# Mutational analysis of a minibinder against a bacterial CYTH domain-containing protein

The target was a bacterial CYTH domain-containing protein.

Target sequence: MAREIERKFLVNDSTIIDGLDGQRLTQGYLSHDKHATVRVRIAGDRAWLTLKGKTEGHSRLEFEYPVPVSDARQMLEALCRQGVIDKTRYRLPQGELCWEIDVFHGDNAGLVVAEIELPDEDTDFARPTWLGEEVSHDPRYFNSALSSHPYRHW

Starting minibinder sequence: GHSFLDEEEFLEEFEEELKKLSPRQRKVVLKMFRYLLQAVFSLNMSPEERKEMFFELRAFFRSIIERLMEDNEDDDLNNQ

Here is the predicted structure of the unmutated complex.
Amino acid sequence: MAREIERKFLVNDSTIIDGLDGQRLTQGYLSHDKHATVRVRIAGDRAWLTLKGKTEGHSRLEFEYPVPVSDARQMLEALCRQGVIDKTRYRLPQGELCWEIDVFHGDNAGLVVAEIELPDEDTDFARPTWLGEEVSHDPRYFNSALSSHPYRHW
Amino acid sequence: GHSFLDEEEFLEEFEEELKKLSPRQRKVVLKMFRYLLQAVFSLNMSPEERKEMFFELRAFFRSIIERLMEDNEDDDLNNQ
Repeated sequence: MAREIERKFLVNDSTIIDGLDGQRLTQGYLSHDKHATVRVRIAGDRAWLTLKGKTEGHSRLEFEYPVPVSDARQMLEALCRQGVIDKTRYRLPQGELCWEIDVFHGDNAGLVVAEIELPDEDTDFARPTWLGEEVSHDPRYFNSALSSHPYRHW
Repeated sequence: GHSFLDEEEFLEEFEEELKKLSPRQRKVVLKMFRYLLQAVFSLNMSPEERKEMFFELRAFFRSIIERLMEDNEDDDLNNQ
């Protein structure tokens, strides 16, 4: 996808994930300075390196490359001194859309966030009763920010 | 040269910095370099895009190695 459009919300009633199968995600940010962002993510028996280059004009080089989970784990343990995100992601369909509900663990425990990716900015979607405050534009809730300033220290 | 893409050039450029990392850190950094290099060659890129990607990779590795060196210095001070 050339552009990602998503909205992010807090979750008022986390019992909505009861009975759903979750996917544990472990991810770390190895660099986030002005040159490149490198992320390692582990999801079950798969893992990836993601590199996003610096934007020049209208384009940004980015790629995601699969790596063995054992190597990804070593990268996280050896190269990420802090800021490893540990969360379980649940998927909850809503028509043609899908909520991704992240339950954070570790230093971010207590935080539950719902995201919905939209095909365009004008897409209407129902607001379920469990949906809380929108936090799409609050940088504290970005995964990269949570990795360096976790929820427990707010 | 300026063909900054093989492991020998990487080792030459970062030789002194890599020595300051722990053996485990060096091993993982080198493995990560090999994966990222393989990724660049596996992508269908124009020569200009490949050149930009290599520039970004060099910048990334300089940044992460410097950070790890700083982290190790902090650990040494705390463990005196």

All structures and binding effects described here were computed rather than measured.

## 1. Lys31Asp/Leu68Ile

In the binder's second helix, Lys31 formed a salt bridge with target Asp71; in its third, Leu68 touched target Leu79. Introduced into the parent sequence, the best design so far, these mutations severely impaired predicted binding and were discarded. Ile68 kept its contact, but Asp31 placed a negative charge beside target Asp71, suggesting that repulsion had replaced attraction.

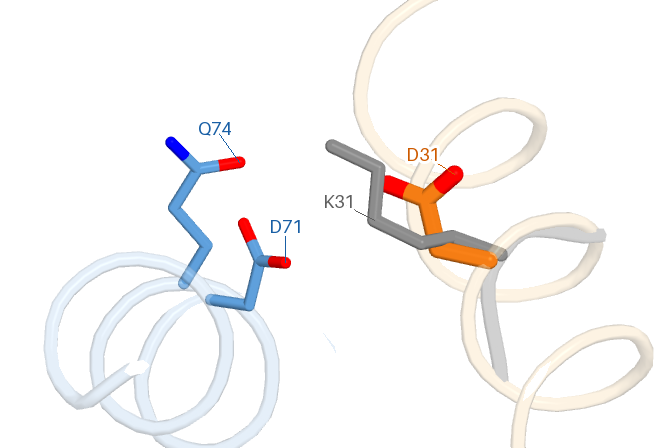
Lys31Asp near target Asp71 and Gln74, with the old side chain in gray, the new in orange and target residues in blue. These views use one predicted model apiece and draw its polar contacts as dashes; a bond that most other predictions lack is treated as absent in the text.

## 2. Val29Ile/Tyr35Val

In helix 2, Val29 touched target Leu79, while Tyr35 lay against target Tyr65, Val67, Pro68 and Met75 and hydrogen-bonded to target Asp71. After mutation, the binder was predicted to bind far more loosely, and the parent sequence stood. Ile29 still reached Leu79, but Val35 only grazed the target. Losing the broad ring and its hydroxyl was the likelier cause.

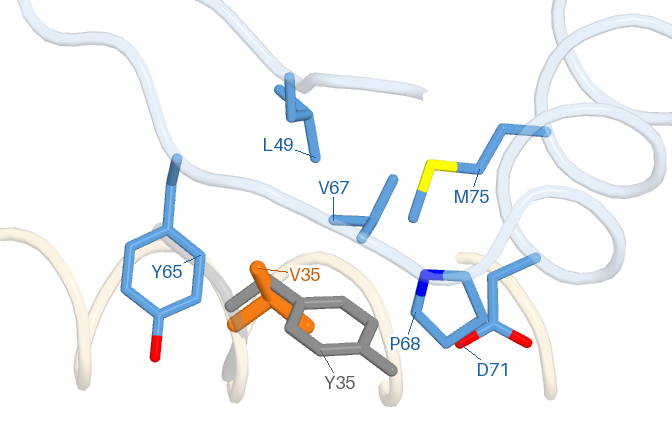
Tyr35Val beside target Tyr65, Val67, Pro68, Asp71 and Met75.

## 3. Arg24Thr/Met32Leu

Arg24, in helix 2, paired with target Glu77 and touched Ala78; Met32 occupied a hydrophobic patch of target Leu30, Leu49, Met75 and Leu79. The mutant was predicted to outbind the parent sequence and replaced it. Thr24 made no lasting contact, Leu32 retained the patch, and binder Lys31 gained a hydrogen bond to target Gln74. The less flexible leucine may have helped, although neither mutation was tested alone.

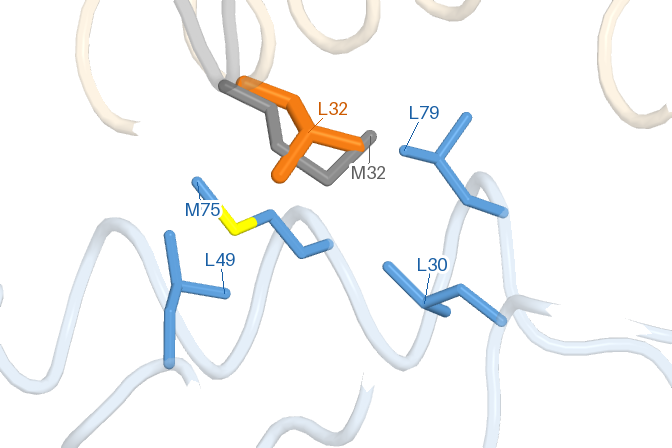
Met32Leu among target Leu30, Leu49, Met75 and Leu79.

## 4. Lys31Arg/Leu32Tyr/Glu49Asp/Arg67Asp

Lys31 engaged target Asp71 and Gln74, and Leu32 filled the hydrophobic patch. In helix 3, Glu49 brushed target Leu61, while Arg67 hydrogen-bonded to target His32 and the Leu79 backbone. The prediction flagged a large possible affinity loss, and the set was dropped. The complex could not be modelled reliably, so contacts offered no explanation, though a bulky, polar-tipped tyrosine might have suited the patch poorly.

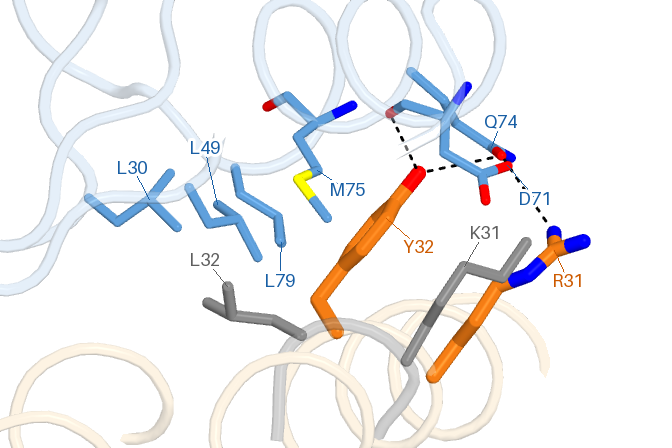
Leu32Tyr and Lys31Arg with target Leu30, Leu49, Asp71, Gln74, Met75 and Leu79.

## 5. Leu43Ala/Ala59Tyr/Phe60Gly/Asp71Ala

The binder's loop residue Leu43 touched target Phe63. In helix 3, Ala59 lacked a stable partner, Phe60 covered target Leu30, Ser31 and Val38, and binder Asp71 paired with target Arg81. Swapped in together, the mutations left predicted binding essentially unaltered and were not kept. Ala43 still touched Phe63 and Tyr59 reached target His35, perhaps offsetting the salt bridge and packing surrendered by Ala71 and Gly60.

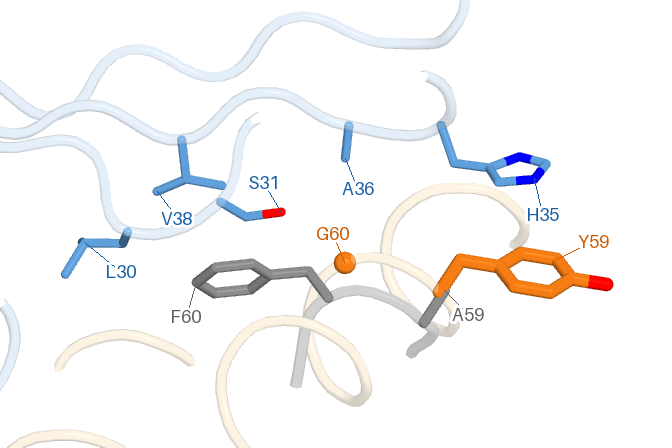
Phe60Gly and Ala59Tyr near target Leu30, Ser31, His35, Ala36 and Val38.

## 6. Leu32Met/Leu43Tyr/Glu52Arg/Ala59Arg

Leu32 sat in the hydrophobic patch and Leu43 against target Phe63, whereas Glu52 and Ala59 in helix 3 had no steady partners. After these mutations, the binder was expected to bind much as before, so the parent sequence remained. Met32 covered the same patch, Tyr43 hydrogen-bonded to the target's Glu64 backbone, and Arg59 to its His35. Repulsion between Arg52 and target Arg3 may have cancelled any benefit.

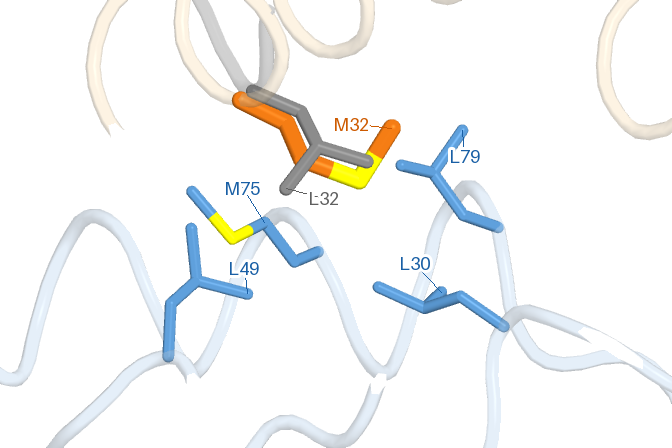
Leu32Met among target Leu30, Leu49, Met75 and Leu79.

## 7. Ala39Gly/Ser63Asp

Ala39, in helix 2, rested on target Tyr65, and Ser63, in helix 3, skimmed target Asp33. The mutant roughly matched the parent sequence in predicted binding and was not adopted. Gly39 only grazed target Phe63 and Asp63 found no partner, suggesting that neither original side chain contributed much.

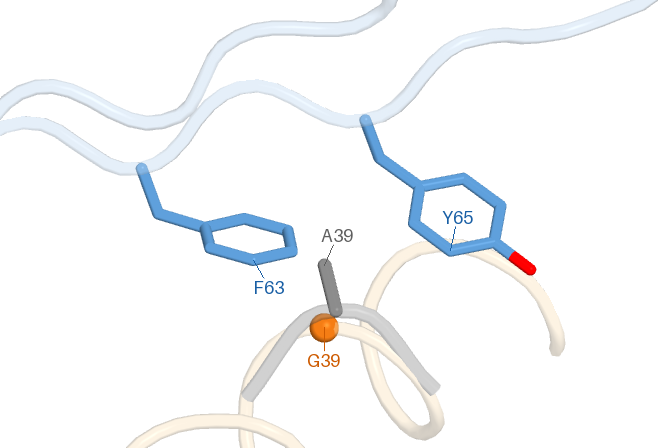
Ala39Gly beside target Phe63 and Tyr65.

## 8. Ala39Gly/Glu56Ala/Ala59Tyr/Phe60Gly

Ala39 touched target Tyr65. In helix 3, binder Glu56 brushed target His35 and Ala36, Ala59 was unengaged, and Phe60 covered target Leu30, Ser31 and Val38. The prediction flagged a possible affinity gain, and this became the parent sequence.

Tyr59 lay against target Asp33, His35 and Ala36, while the three small residues made only light contacts. Binder Val29, Leu36 and Val40 gained contacts with target Leu79, Val38 and Phe63, respectively. Removing bulk may have let the helices settle closer. Only Glu56Ala had not appeared in the neutral trials 5 and 7, but the differing combinations prevented crediting it alone.

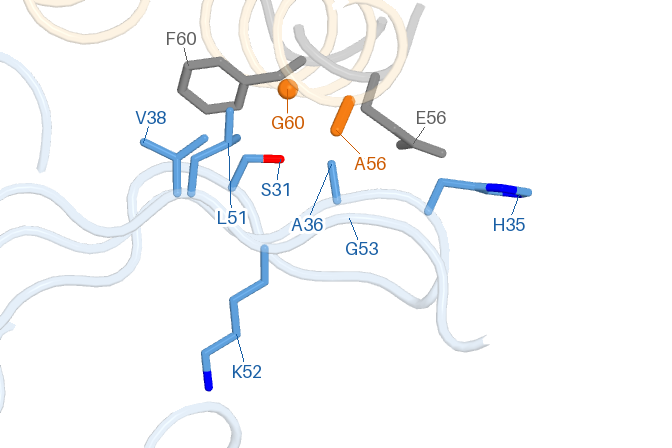
Phe60Gly and Glu56Ala near target Ser31, His35, Ala36, Val38 and Leu51 to Gly53.

## 9. Leu32Trp/Ala56Gln/Ser63Thr/Ile64Phe

Leu32 now touched target Leu30, Val38, Leu49 and Met75, and Ala56 lay lightly against the target around His35 and Gly53. Ser63 hydrogen-bonded to target Ser31, and Ile64 contacted target Leu30, Ser31 and Val38. In the parent sequence, these mutations sharply impaired predicted binding and were rejected. Trp32 kept the same neighbours and Gln56 touched His35, but Thr63 lost the hydrogen bond and Phe64 shifted toward target Leu79. The larger side chains may have crowded the interface.

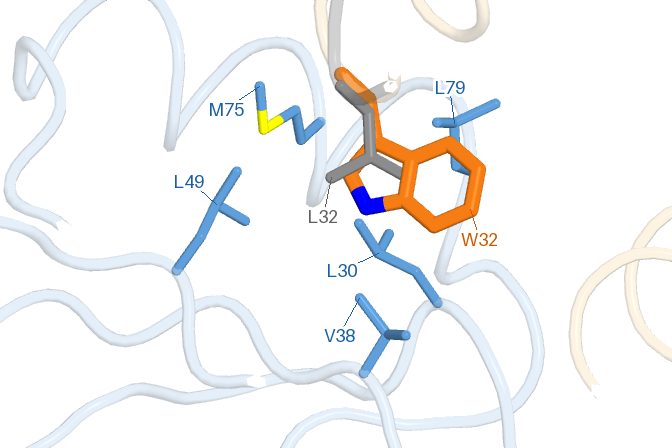
Leu32Trp among target Leu30, Val38, Leu49, Met75 and Leu79.

## 10. Val40Ile/Ala56Thr

Val40, in helix 2, contacted target Phe63, and Ala56 touched the target only lightly. After mutation, predicted binding was about as before, and the parent sequence was retained. Ile40 preserved its contact, and Thr56 fitted against target Ala36, Leu51 and Gly53. Both sites apparently tolerated modest enlargement.

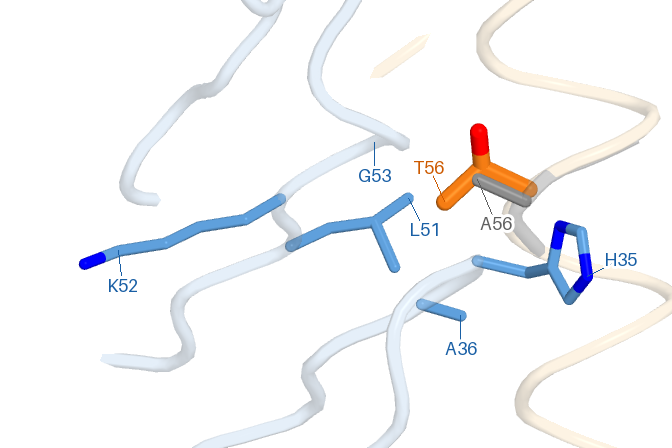
Ala56Thr near target His35, Ala36, Leu51, Lys52 and Gly53.

## 11. Lys31Leu/Leu43Met/Ile64Leu/Arg67Val

Lys31 bonded to target Asp71 and Gln74, Leu43 touched target Phe63, and Ile64 met target Leu30, Ser31 and Val38. Arg67 hydrogen-bonded to the target backbone at Leu30 and Leu79. The mutant fell far short of the parent sequence in predicted binding and was discarded. Leu31 and Val67 kept some contact but could not form the polar bonds, while Met43 moved to target Met1 and Tyr65, and Leu64 toward target Leu79. The lost Lys31 salt bridge, as in trial 1, was one plausible cause.

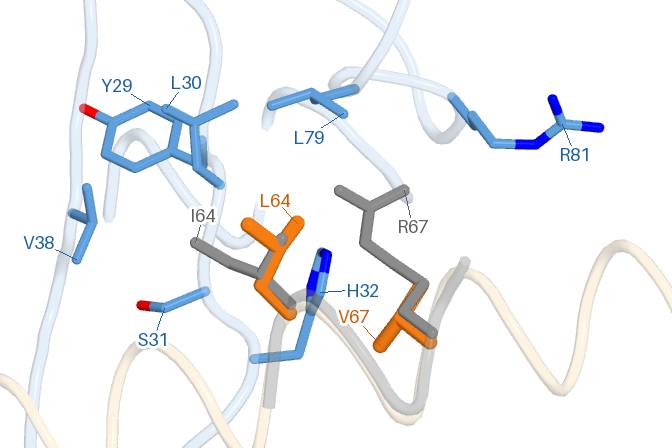
Ile64Leu and Arg67Val near target Tyr29 to His32, Val38, Leu79 and Arg81.

## 12. Leu32Phe/Ala56Asn

Leu32 occupied the hydrophobic patch, and Ala56 skimmed the target near His35 and Gly53. A large possible affinity loss was predicted, so neither mutation was kept. Phe32 retained the same partners and Asn56 made only glancing contacts, while binder Leu36 lost target Val38. The ring may have displaced nearby packing, though the contacts did not clearly explain so large a loss.

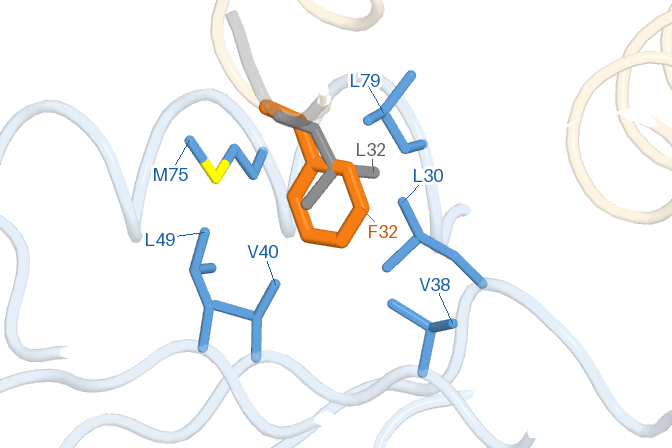
Leu32Phe among target Leu30, Val38, Val40, Leu49, Met75 and Leu79.

## 13. Leu36Ala/Leu68Phe

Leu36, in helix 2, rested on the target's strand residues Val38, Leu49 and Phe63, and Leu68 touched target Leu79. Swapped into the parent sequence, the pair greatly impaired predicted binding and was dropped. Ala36 scarcely reached the strands, probably leaving a hydrophobic gap. Phe68 added target Ala78, but binder Val29 lost Leu79, so crowding there may also have contributed.

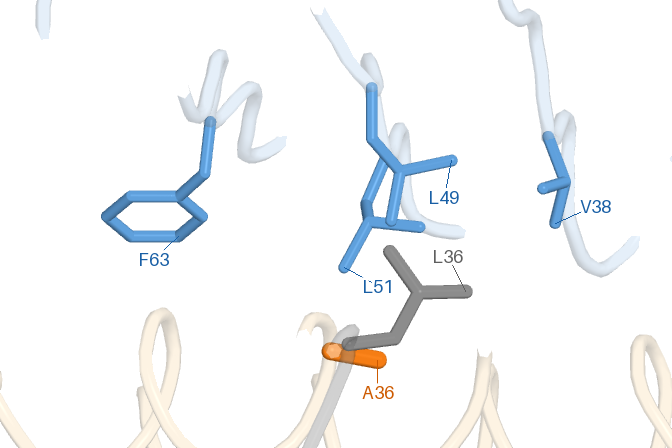
Leu36Ala facing target Val38, Leu49, Leu51 and Phe63.

## 14. Leu32Phe/Tyr59His

Leu32 filled the hydrophobic patch, and Tyr59 lay against target Asp33, His35 and Ala36. After mutation, the binder was predicted to bind more loosely, and the parent sequence stood. His59 kept those neighbours and added a hydrogen bond to Asp33, whereas Phe32 exchanged target Leu49 for Leu79. An aromatic residue at position 32 again seemed the likelier liability.

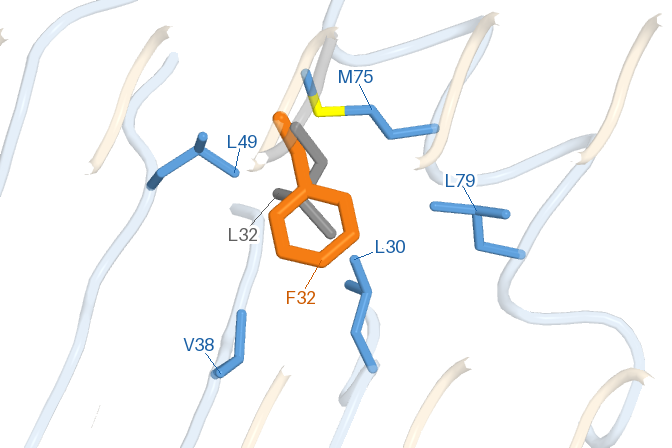
Leu32Phe among target Leu30, Val38, Leu49, Met75 and Leu79.

## 15. Leu36Phe/Gln38Arg

Leu36 contacted target Val38, Leu49 and Phe63, and Gln38, also in helix 2, hydrogen-bonded to target Tyr65. The mutant approximately matched the parent sequence in predicted binding and was not carried forward. Phe36 extended to target Thr50 and Leu51, while Arg38 touched Tyr65 without the hydrogen bond. Position 36 apparently had room for a ring, although a gain and a loss could have cancelled.

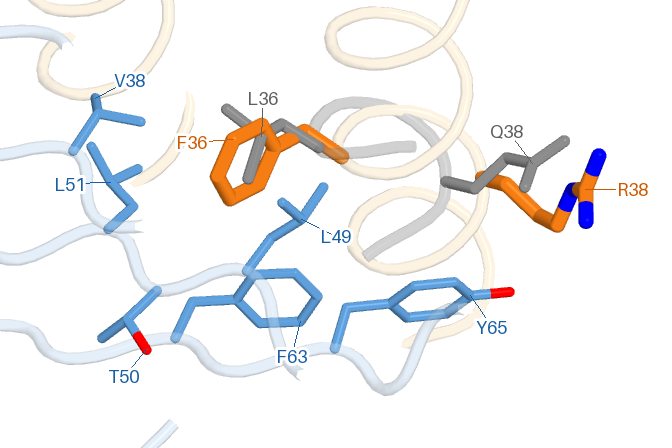
Leu36Phe and Gln38Arg with target Val38, Leu49 to Leu51, Phe63 and Tyr65.

## 16. Glu49Asp/Leu57Ile/Arg67Ala/Asp75Glu

Along helix 3, Glu49 touched target Leu61, Leu57 grazed target Leu51, Arg67 bonded to the target backbone, and Asp75 paired with target Arg81. The prediction indicated little effect on affinity, and the parent sequence was kept. Asp49 retained Leu61, Ile57 met Leu51 more fully, and binder Tyr59 gained a hydrogen bond to target His35. Ala67 and Glu75 lost their polar bonds, which therefore appeared dispensable or readily compensated.

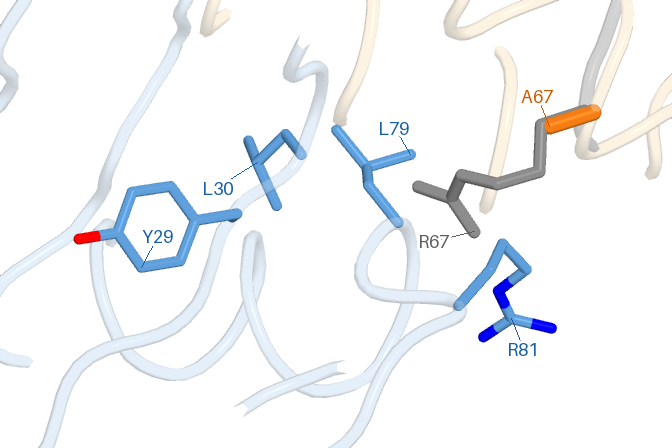
Arg67Ala near target Tyr29, Leu30, Leu79 and Arg81.

## The resulting design and the target's preferences

The best design came from trial 8 and carried Arg24Thr/Met32Leu/Ala39Gly/Glu56Ala/Ala59Tyr/Phe60Gly. It was predicted to bind better than the starting design, with a confidently modelled interface.

Final minibinder sequence: GHSFLDEEEFLEEFEEELKKLSPTQRKVVLKLFRYLLQGVFSLNMSPEERKEMFFALRYGFRSIIERLMEDNEDDDLNNQ

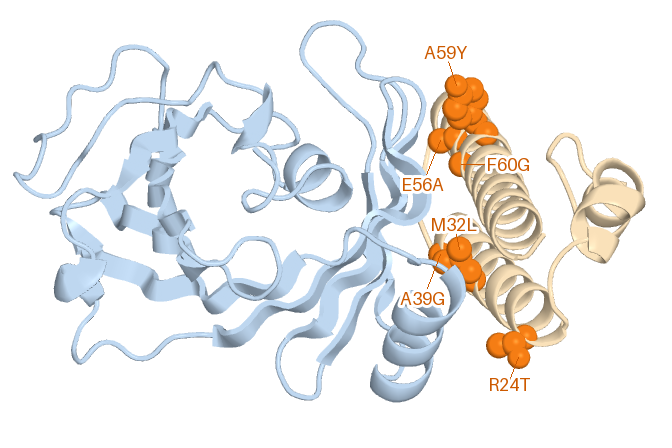
The final complex, with the target in pale blue, the binder in pale orange and side chains differing from the start as orange spheres.

Because mutations were always combined, preferences at single positions remained inferences. The predictions favored an interface centred on binder helix 2: Lys31 paired with target Asp71, Tyr35 spanning target Tyr65 to Met75, leucine or methionine at 32 in the hydrophobic patch, and leucine or phenylalanine at 36 over the strands. On helix 3, they favored alanine or threonine at 56, Tyr59 beside target His35 together with Gly60, and aliphatic Ile64 and Leu68 against target Leu30 and Leu79.

Peripheral salt bridges from binder positions 24, 71 and 75 seemed less important. The predictions argued against removing the positive charge at 31, shrinking 35 or 36, placing an aromatic ring at 32 and, less certainly, enlarging 64 or 68.